Scientist: The target is a peptidase from a viral metagenome, possibly just one domain: MSTRCQIGFYDKKEDNIKDFQALIYRHSDGYPEGVIPDIEPFLKWWAKDRGLSDVEYVSARLLQYLCNQYDEDGKAFAKEMRSKNIPISKTTEELFTGTLGHGICRGFHWDIEYFYKIYPNAIEIYDVPFMDKFDEKQFKLIKTIKLEE

The starting minibinder is: RYRGIQFAIEVATKMSGLVFNKGIKSDTTLQILTELKSMMEYLKESKKVKSEKDKERLSIMIKITEEAIEIAEQ

Where do they meet?

Colleague: The binder's first two helices lie across a nonpolar patch formed by target F77, M81, L95, F96 and L100. Its N-terminal end sits by a polar region containing target D29, D38 and D73, while its second helix reaches the target loop from I86 to S89. These structures and all the effects we discuss are computed, without experimental confirmation. Every mutation is in the binder, and each mutant is built on and compared with the best design so far, the reference.

Scientist: Is I32T+R57P predicted to bind the target more tightly than the starting design?

Colleague: No, predicted binding is essentially unchanged, so the reference stays. In helix 2, I32 rests against target T91 and L95, whereas threonine hydrogen-bonds to target T92, perhaps an even trade. Position 57, in helix 3, only grazes target M1 with either side chain.

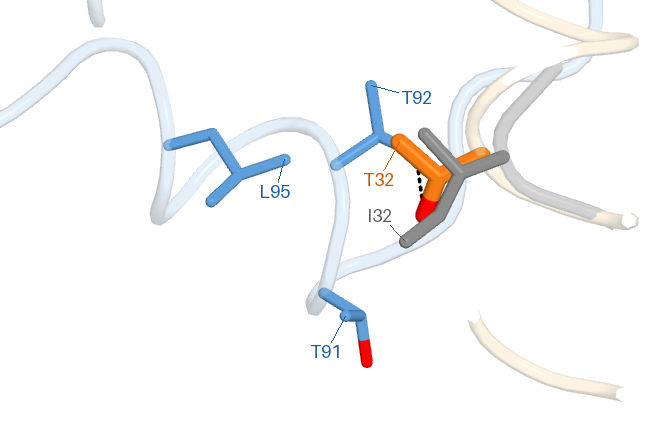
I32T near target T91, T92 and L95, with the old side chain gray, the new one orange and target residues blue. Here and below, any dashes link polar atoms that lie close in one sampled model; the discussion ignores those that don't recur across predictions.

Scientist: Briefly, what is the prediction for Q6Y?

Colleague: Improved binding, and this mutant becomes the reference. In helix 1, Q6 lies against target S28 and L100. Tyrosine keeps those contacts, adds packing with target H27 and Y70, and hydrogen-bonds to H27 and the G101 backbone. A ring tipped with a hydroxyl seems to suit this partly polar recess.

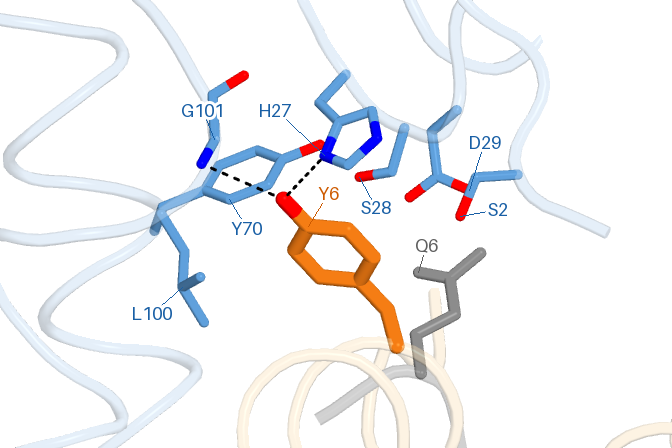
Q6Y among target H27, S28, Y70, L100 and G101.

Scientist: Does R3N weaken modelled binding?

Colleague: Yes, it does. R3, in helix 1, forms salt bridges with target D29, D38 and D73, and both packs against and hydrogen-bonds to target Y70. Asparagine holds no lasting contact, probably because it is short and uncharged. The acids apparently outweigh any repulsion between arginine and the nearby target R26.

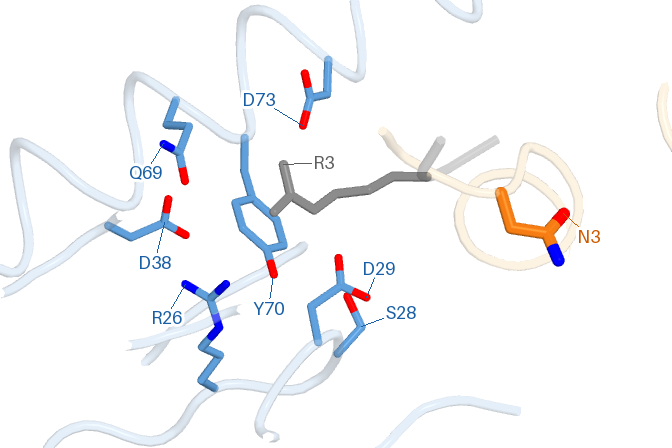
R3N with target R26, D29, D38, Y70 and D73.

Scientist: Is R1Q+R3M expected to bind more tightly than the reference?

Colleague: No, much less tightly in the prediction. In the reference, the terminal R1 pairs with target D38 and hydrogen-bonds to the target G34 backbone; glutamine contacts target Y31 instead. Methionine at position 3 still lies against target Y70 but cannot form salt bridges. Both positive charges go together, so their shares of the loss are unclear.

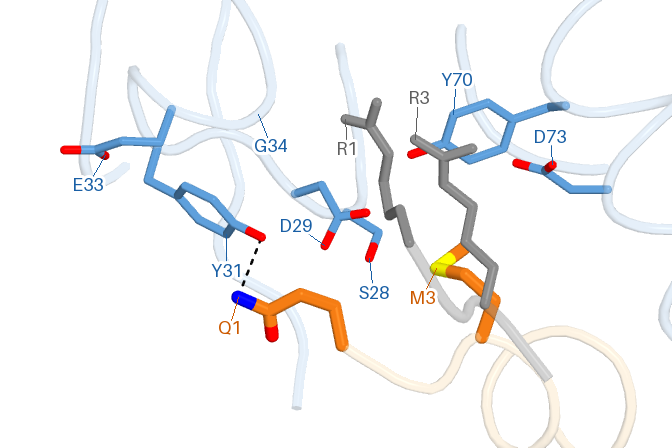
R1Q+R3M near target D29, Y31, G34, Y70 and D73.

Scientist: Is it fair to say L36P outperforms the reference in predicted binding?

Colleague: No, it underperforms badly. L36, in helix 2, leans on target F96, and proline loses that contact. Proline also lacks the backbone NH that helical hydrogen bonding needs, so distortion may explain why distant contacts suffer too, including binder R3 with target Y70.

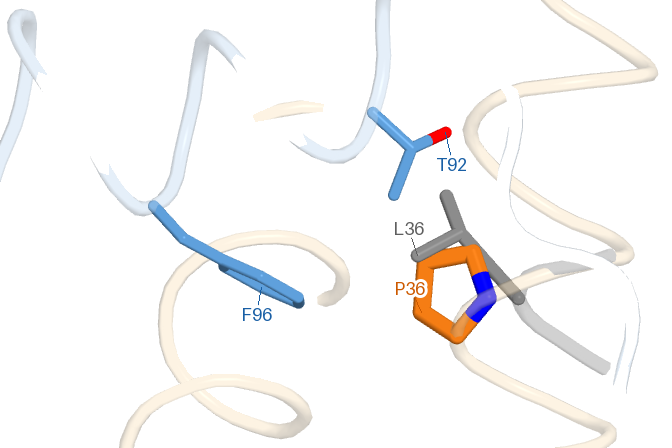
L36P beside target T92 and F96.

Scientist: Does the F7K+V11Y mutant bind more tightly in the model?

Colleague: No, modelled binding is far weaker. In helix 1, F7 nestles among target D73, G74, F77, F96 and L100, while V11 meets target L95 and F96. Lysine gains backbone hydrogen bonds but loses F77 and L100; tyrosine keeps valine's partners and adds hydrogen bonds. Burying a charge or crowding the patch could each be responsible.

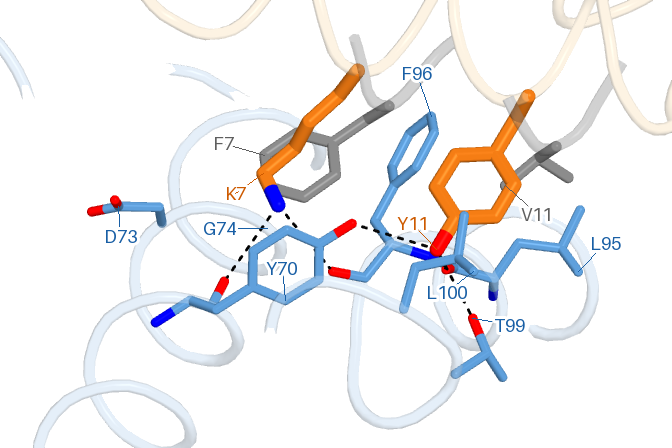
F7K+V11Y with target Y70, D73, G74, L95, F96 and L100.

Scientist: What is the predicted effect of R3Q+Y42W?

Colleague: It impairs binding. Glutamine hydrogen-bonds to target S28 and D73 but gives up arginine's salt bridges. In helix 2, tryptophan covers the same target residues as Y42: M81, K84 and I86. Given R3N, the lost charge is the likelier cause, though tryptophan is not tested alone.

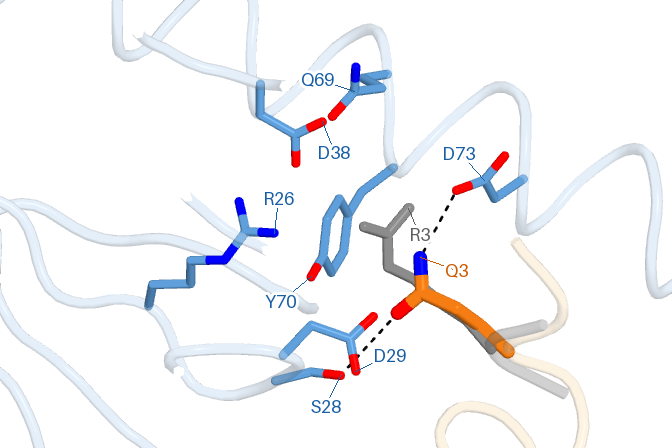
R3Q near target S28, D29, D38, Y70 and D73.

Scientist: Is R3K predicted to weaken binding?

Colleague: Yes, it is. Lysine preserves the charge and the salt bridge to target D73, yet loses target D29, D38 and Y70. Charge alone therefore seems insufficient: arginine's broad, flat guanidinium group can engage several partners at once, which lysine's compact amine does less readily.

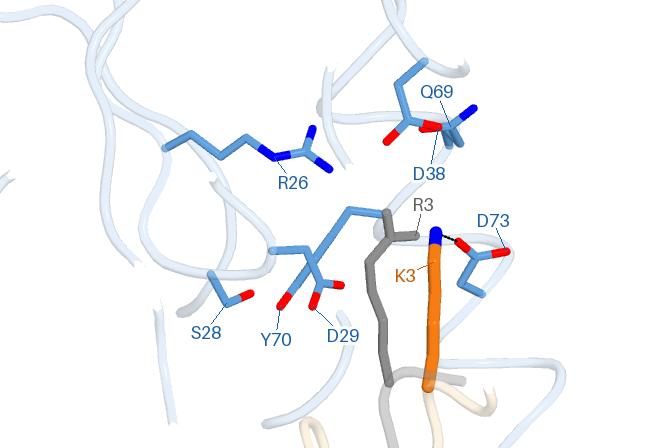
R3K with target D29, D38, Y70 and D73.

Scientist: Does G4Y give tighter modelled binding than the reference?

Colleague: No, it comes out less tight. G4, in helix 1, hardly reaches target F77. Tyrosine packs against target A76, F77 and E80, but binder Y2 loses F77 and binder R1 loses its bond to the target G34 backbone. The added bulk may displace useful neighbours.

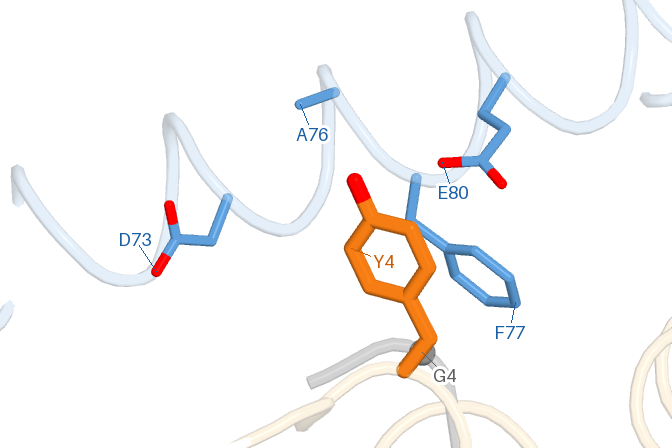
G4Y against target A76, F77 and E80.

Scientist: Would you say F7W outperforms the reference in the predictions?

Colleague: No, it underperforms. Tryptophan retains most of phenylalanine's partners and hydrogen-bonds to the target F96 backbone, but loses target L100. Binder A8 also parts from target F77, and binder Y6 loses its hydrogen bond to target H27. The larger ring may be a poorer fit for this pocket.

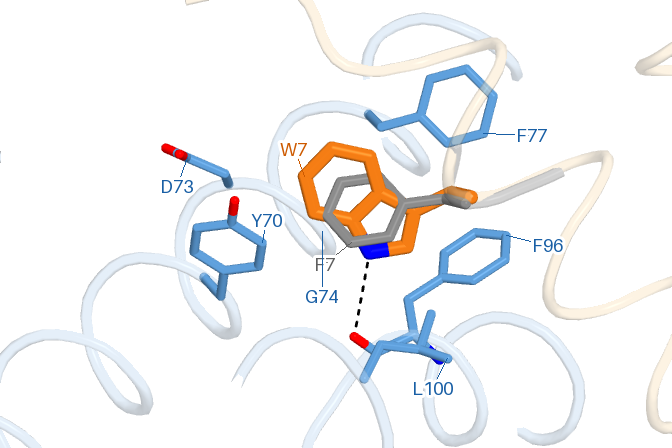
F7W among target D73, G74, F77, F96 and L100.

Scientist: Is R1E+F7S expected to hold the target more tightly?

Colleague: No, predicted binding is far weaker. Glutamate puts a negative charge at the end facing the target's acids and finds no stable partner. Serine keeps only target F96 from the phenylalanine pocket, and binder Y6 loses target H27 and L100. An emptied pocket is a plausible cause, but the charge reversal may contribute.

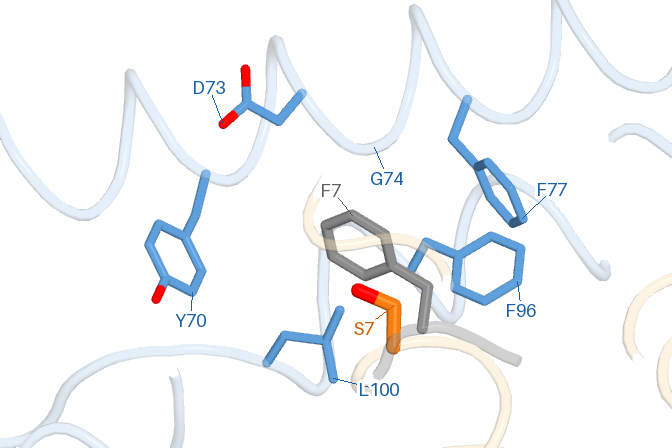
F7S with target D73, G74, F77, F96 and L100.

Scientist: And R3Y, what does that do to modelled binding?

Colleague: It impairs it severely. Tyrosine hydrogen-bonds to target D29 and lies against D29 and D73, but cannot replace the salt bridges. Binder Y2 also comes away from target F77 and E80, suggesting that the rigid ring unsettles its neighbour.

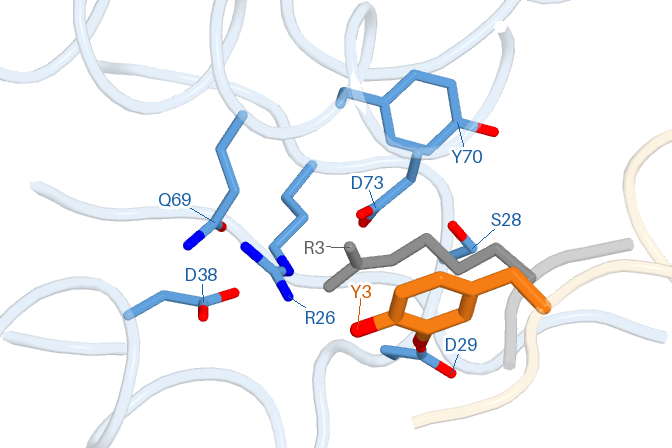
R3Y near target D29, D38, Y70 and D73.

Scientist: Does F7L+E35Y weaken predicted binding?

Colleague: Yes, greatly, and the mutant cannot be placed reliably on the target. In the reference, F7 fills its pocket, while E35 in helix 2 lies along target P87, I88 and S89, hydrogen-bonding to S89 and T92. Both are altered, and without a trustworthy pose the new contacts cannot apportion the loss.

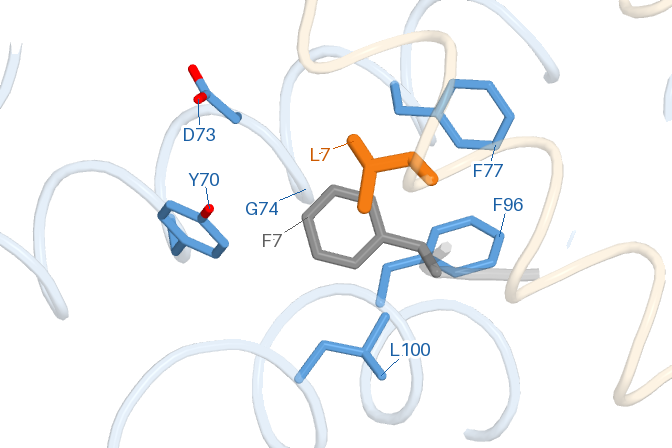
F7L with target D73, G74, F77, F96 and L100.

Scientist: Does R1K bind more tightly than the reference in the model?

Colleague: No, it is predicted to bind about as tightly, and the reference stays. Lysine merely brushes target D29, giving up the salt bridge to target D38 and the bond to the G34 backbone. Those contacts apparently add little net benefit at the chain's end.

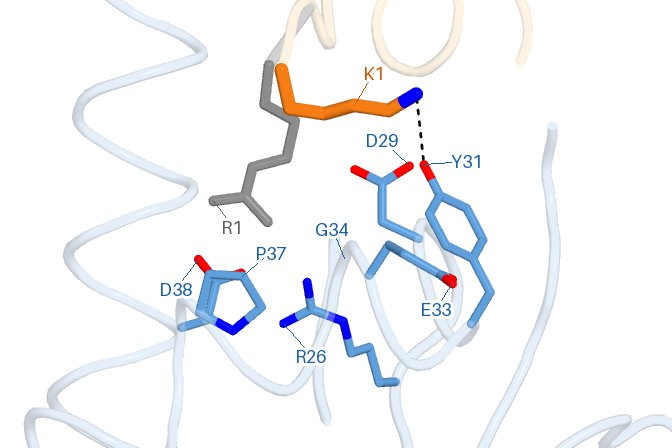
R1K near target R26, D29, G34 and D38.

Scientist: Is it right that E35K outperforms the reference computationally?

Colleague: No, it falls far short, with no dependable pose. Glutamate can accept hydrogen bonds from the backbone and hydroxyl of target S89 and from target T92, whereas lysine's charged amine only donates. That mismatch is a likely cause, and this time position 35 is changed alone.

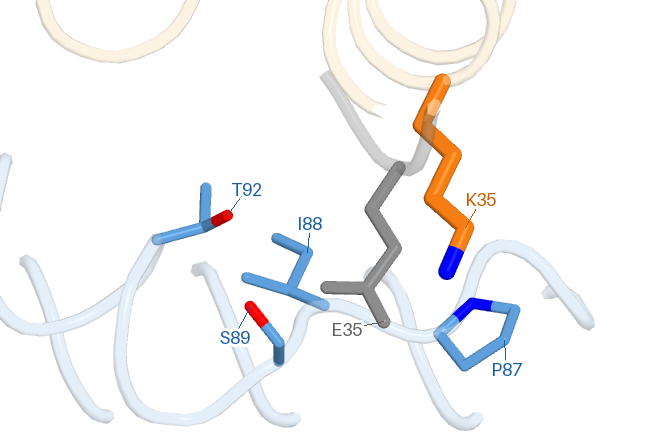
E35K beside target P87, I88, S89 and T92.

Scientist: Is Q31R+E73K predicted to tighten binding?

Colleague: No, it is essentially unchanged in the prediction, so neither mutation is kept. Q31, in helix 2, only skims target S89; arginine packs against it and hydrogen-bonds to target T91. Binder position 73, in helix 3, has no lasting contact either way. New contacts at the rim may simply be worth little.

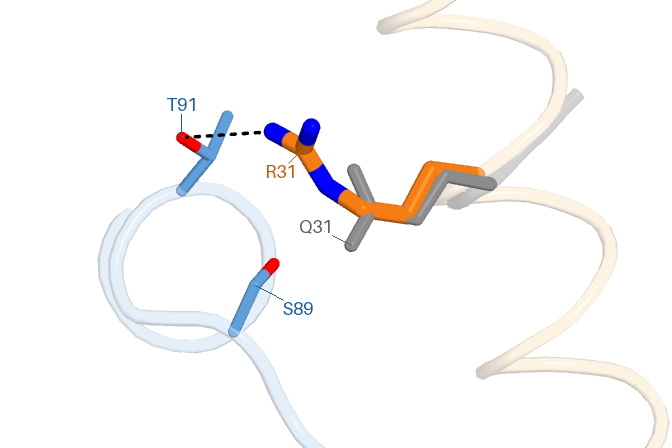
Q31R next to target S89 and T91.

Scientist: In short, R1S and predicted binding?

Colleague: It improves, and this mutant becomes the reference. Serine trades arginine's contacts for a backbone hydrogen bond to target Y31, and binder R3 gains packing against target D73. Removing a positive charge near target R26 might help, but lysine also leaves R26 without any gain, so the contacts do not fully explain it.

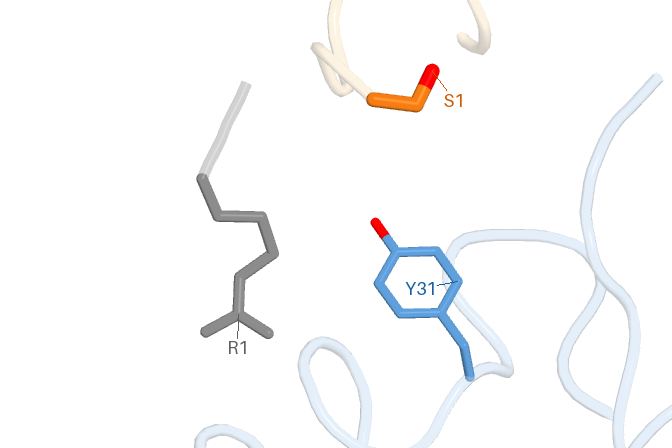
R1S by target Y31, with the old binder laid onto the new pose.

Scientist: Does K14R+M39A weaken binding in the model?

Colleague: No, it strengthens predicted binding, and both mutations are kept. In helix 1, K14 scarcely meets target T99 and L100, whereas arginine hydrogen-bonds to T99. In helix 2, M39 touches target F77, M81, I88 and F96, and alanine keeps only M81. The new bond or relief of crowding could help, but neither mutation is isolated.

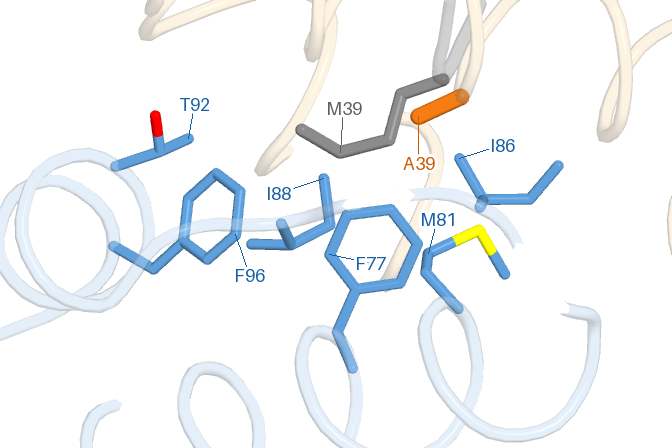
M39A among target F77, M81, I88 and F96.

Scientist: Which design is best overall?

Colleague: The one carrying R1S+Q6Y+K14R+M39A, with a confidently modelled interface and far better predicted binding than the start: SYRGIYFAIEVATRMSGLVFNKGIKSDTTLQILTELKSAMEYLKESKKVKSEKDKERLSIMIKITEEAIEIAEQ

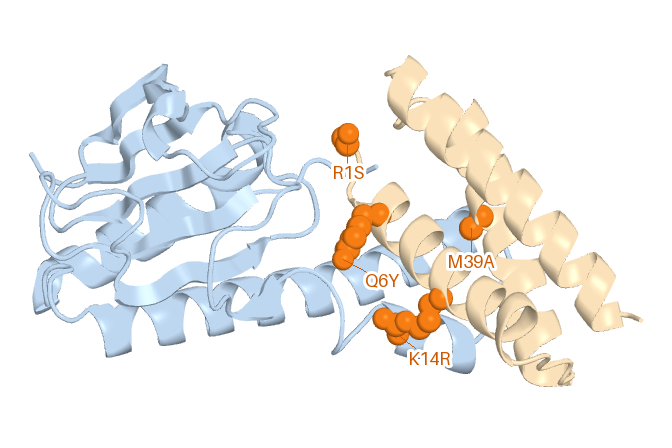
The final complex, with the target pale blue, the binder pale orange and side chains that differ from the start as orange spheres.

Scientist: So what does this target want from a binder?

Colleague: The predictions favor arginine at binder position 3 for target D29, D38 and D73, tyrosine at 6 for target H27 and G101, and phenylalanine at 7 for the pocket by target F77 and F96. Along helix 2, they favor glutamate at 35 to accept hydrogen bonds from target S89 and T92, and leucine over proline at 36. Binder V11 and Y42 supply further packing, though neither is tested alone. Serine is favored at position 1, and R14 with A39 as a pair, while the changes tried at 31, 32, 57 and 73 look neutral in their pairs.

The predictions argue against replacing R3, even with lysine, reversing the charge at 35, adding bulk at 4 or 7, and putting proline at 36. Mutants with a polar residue at 7 also fare badly, though always alongside another mutation.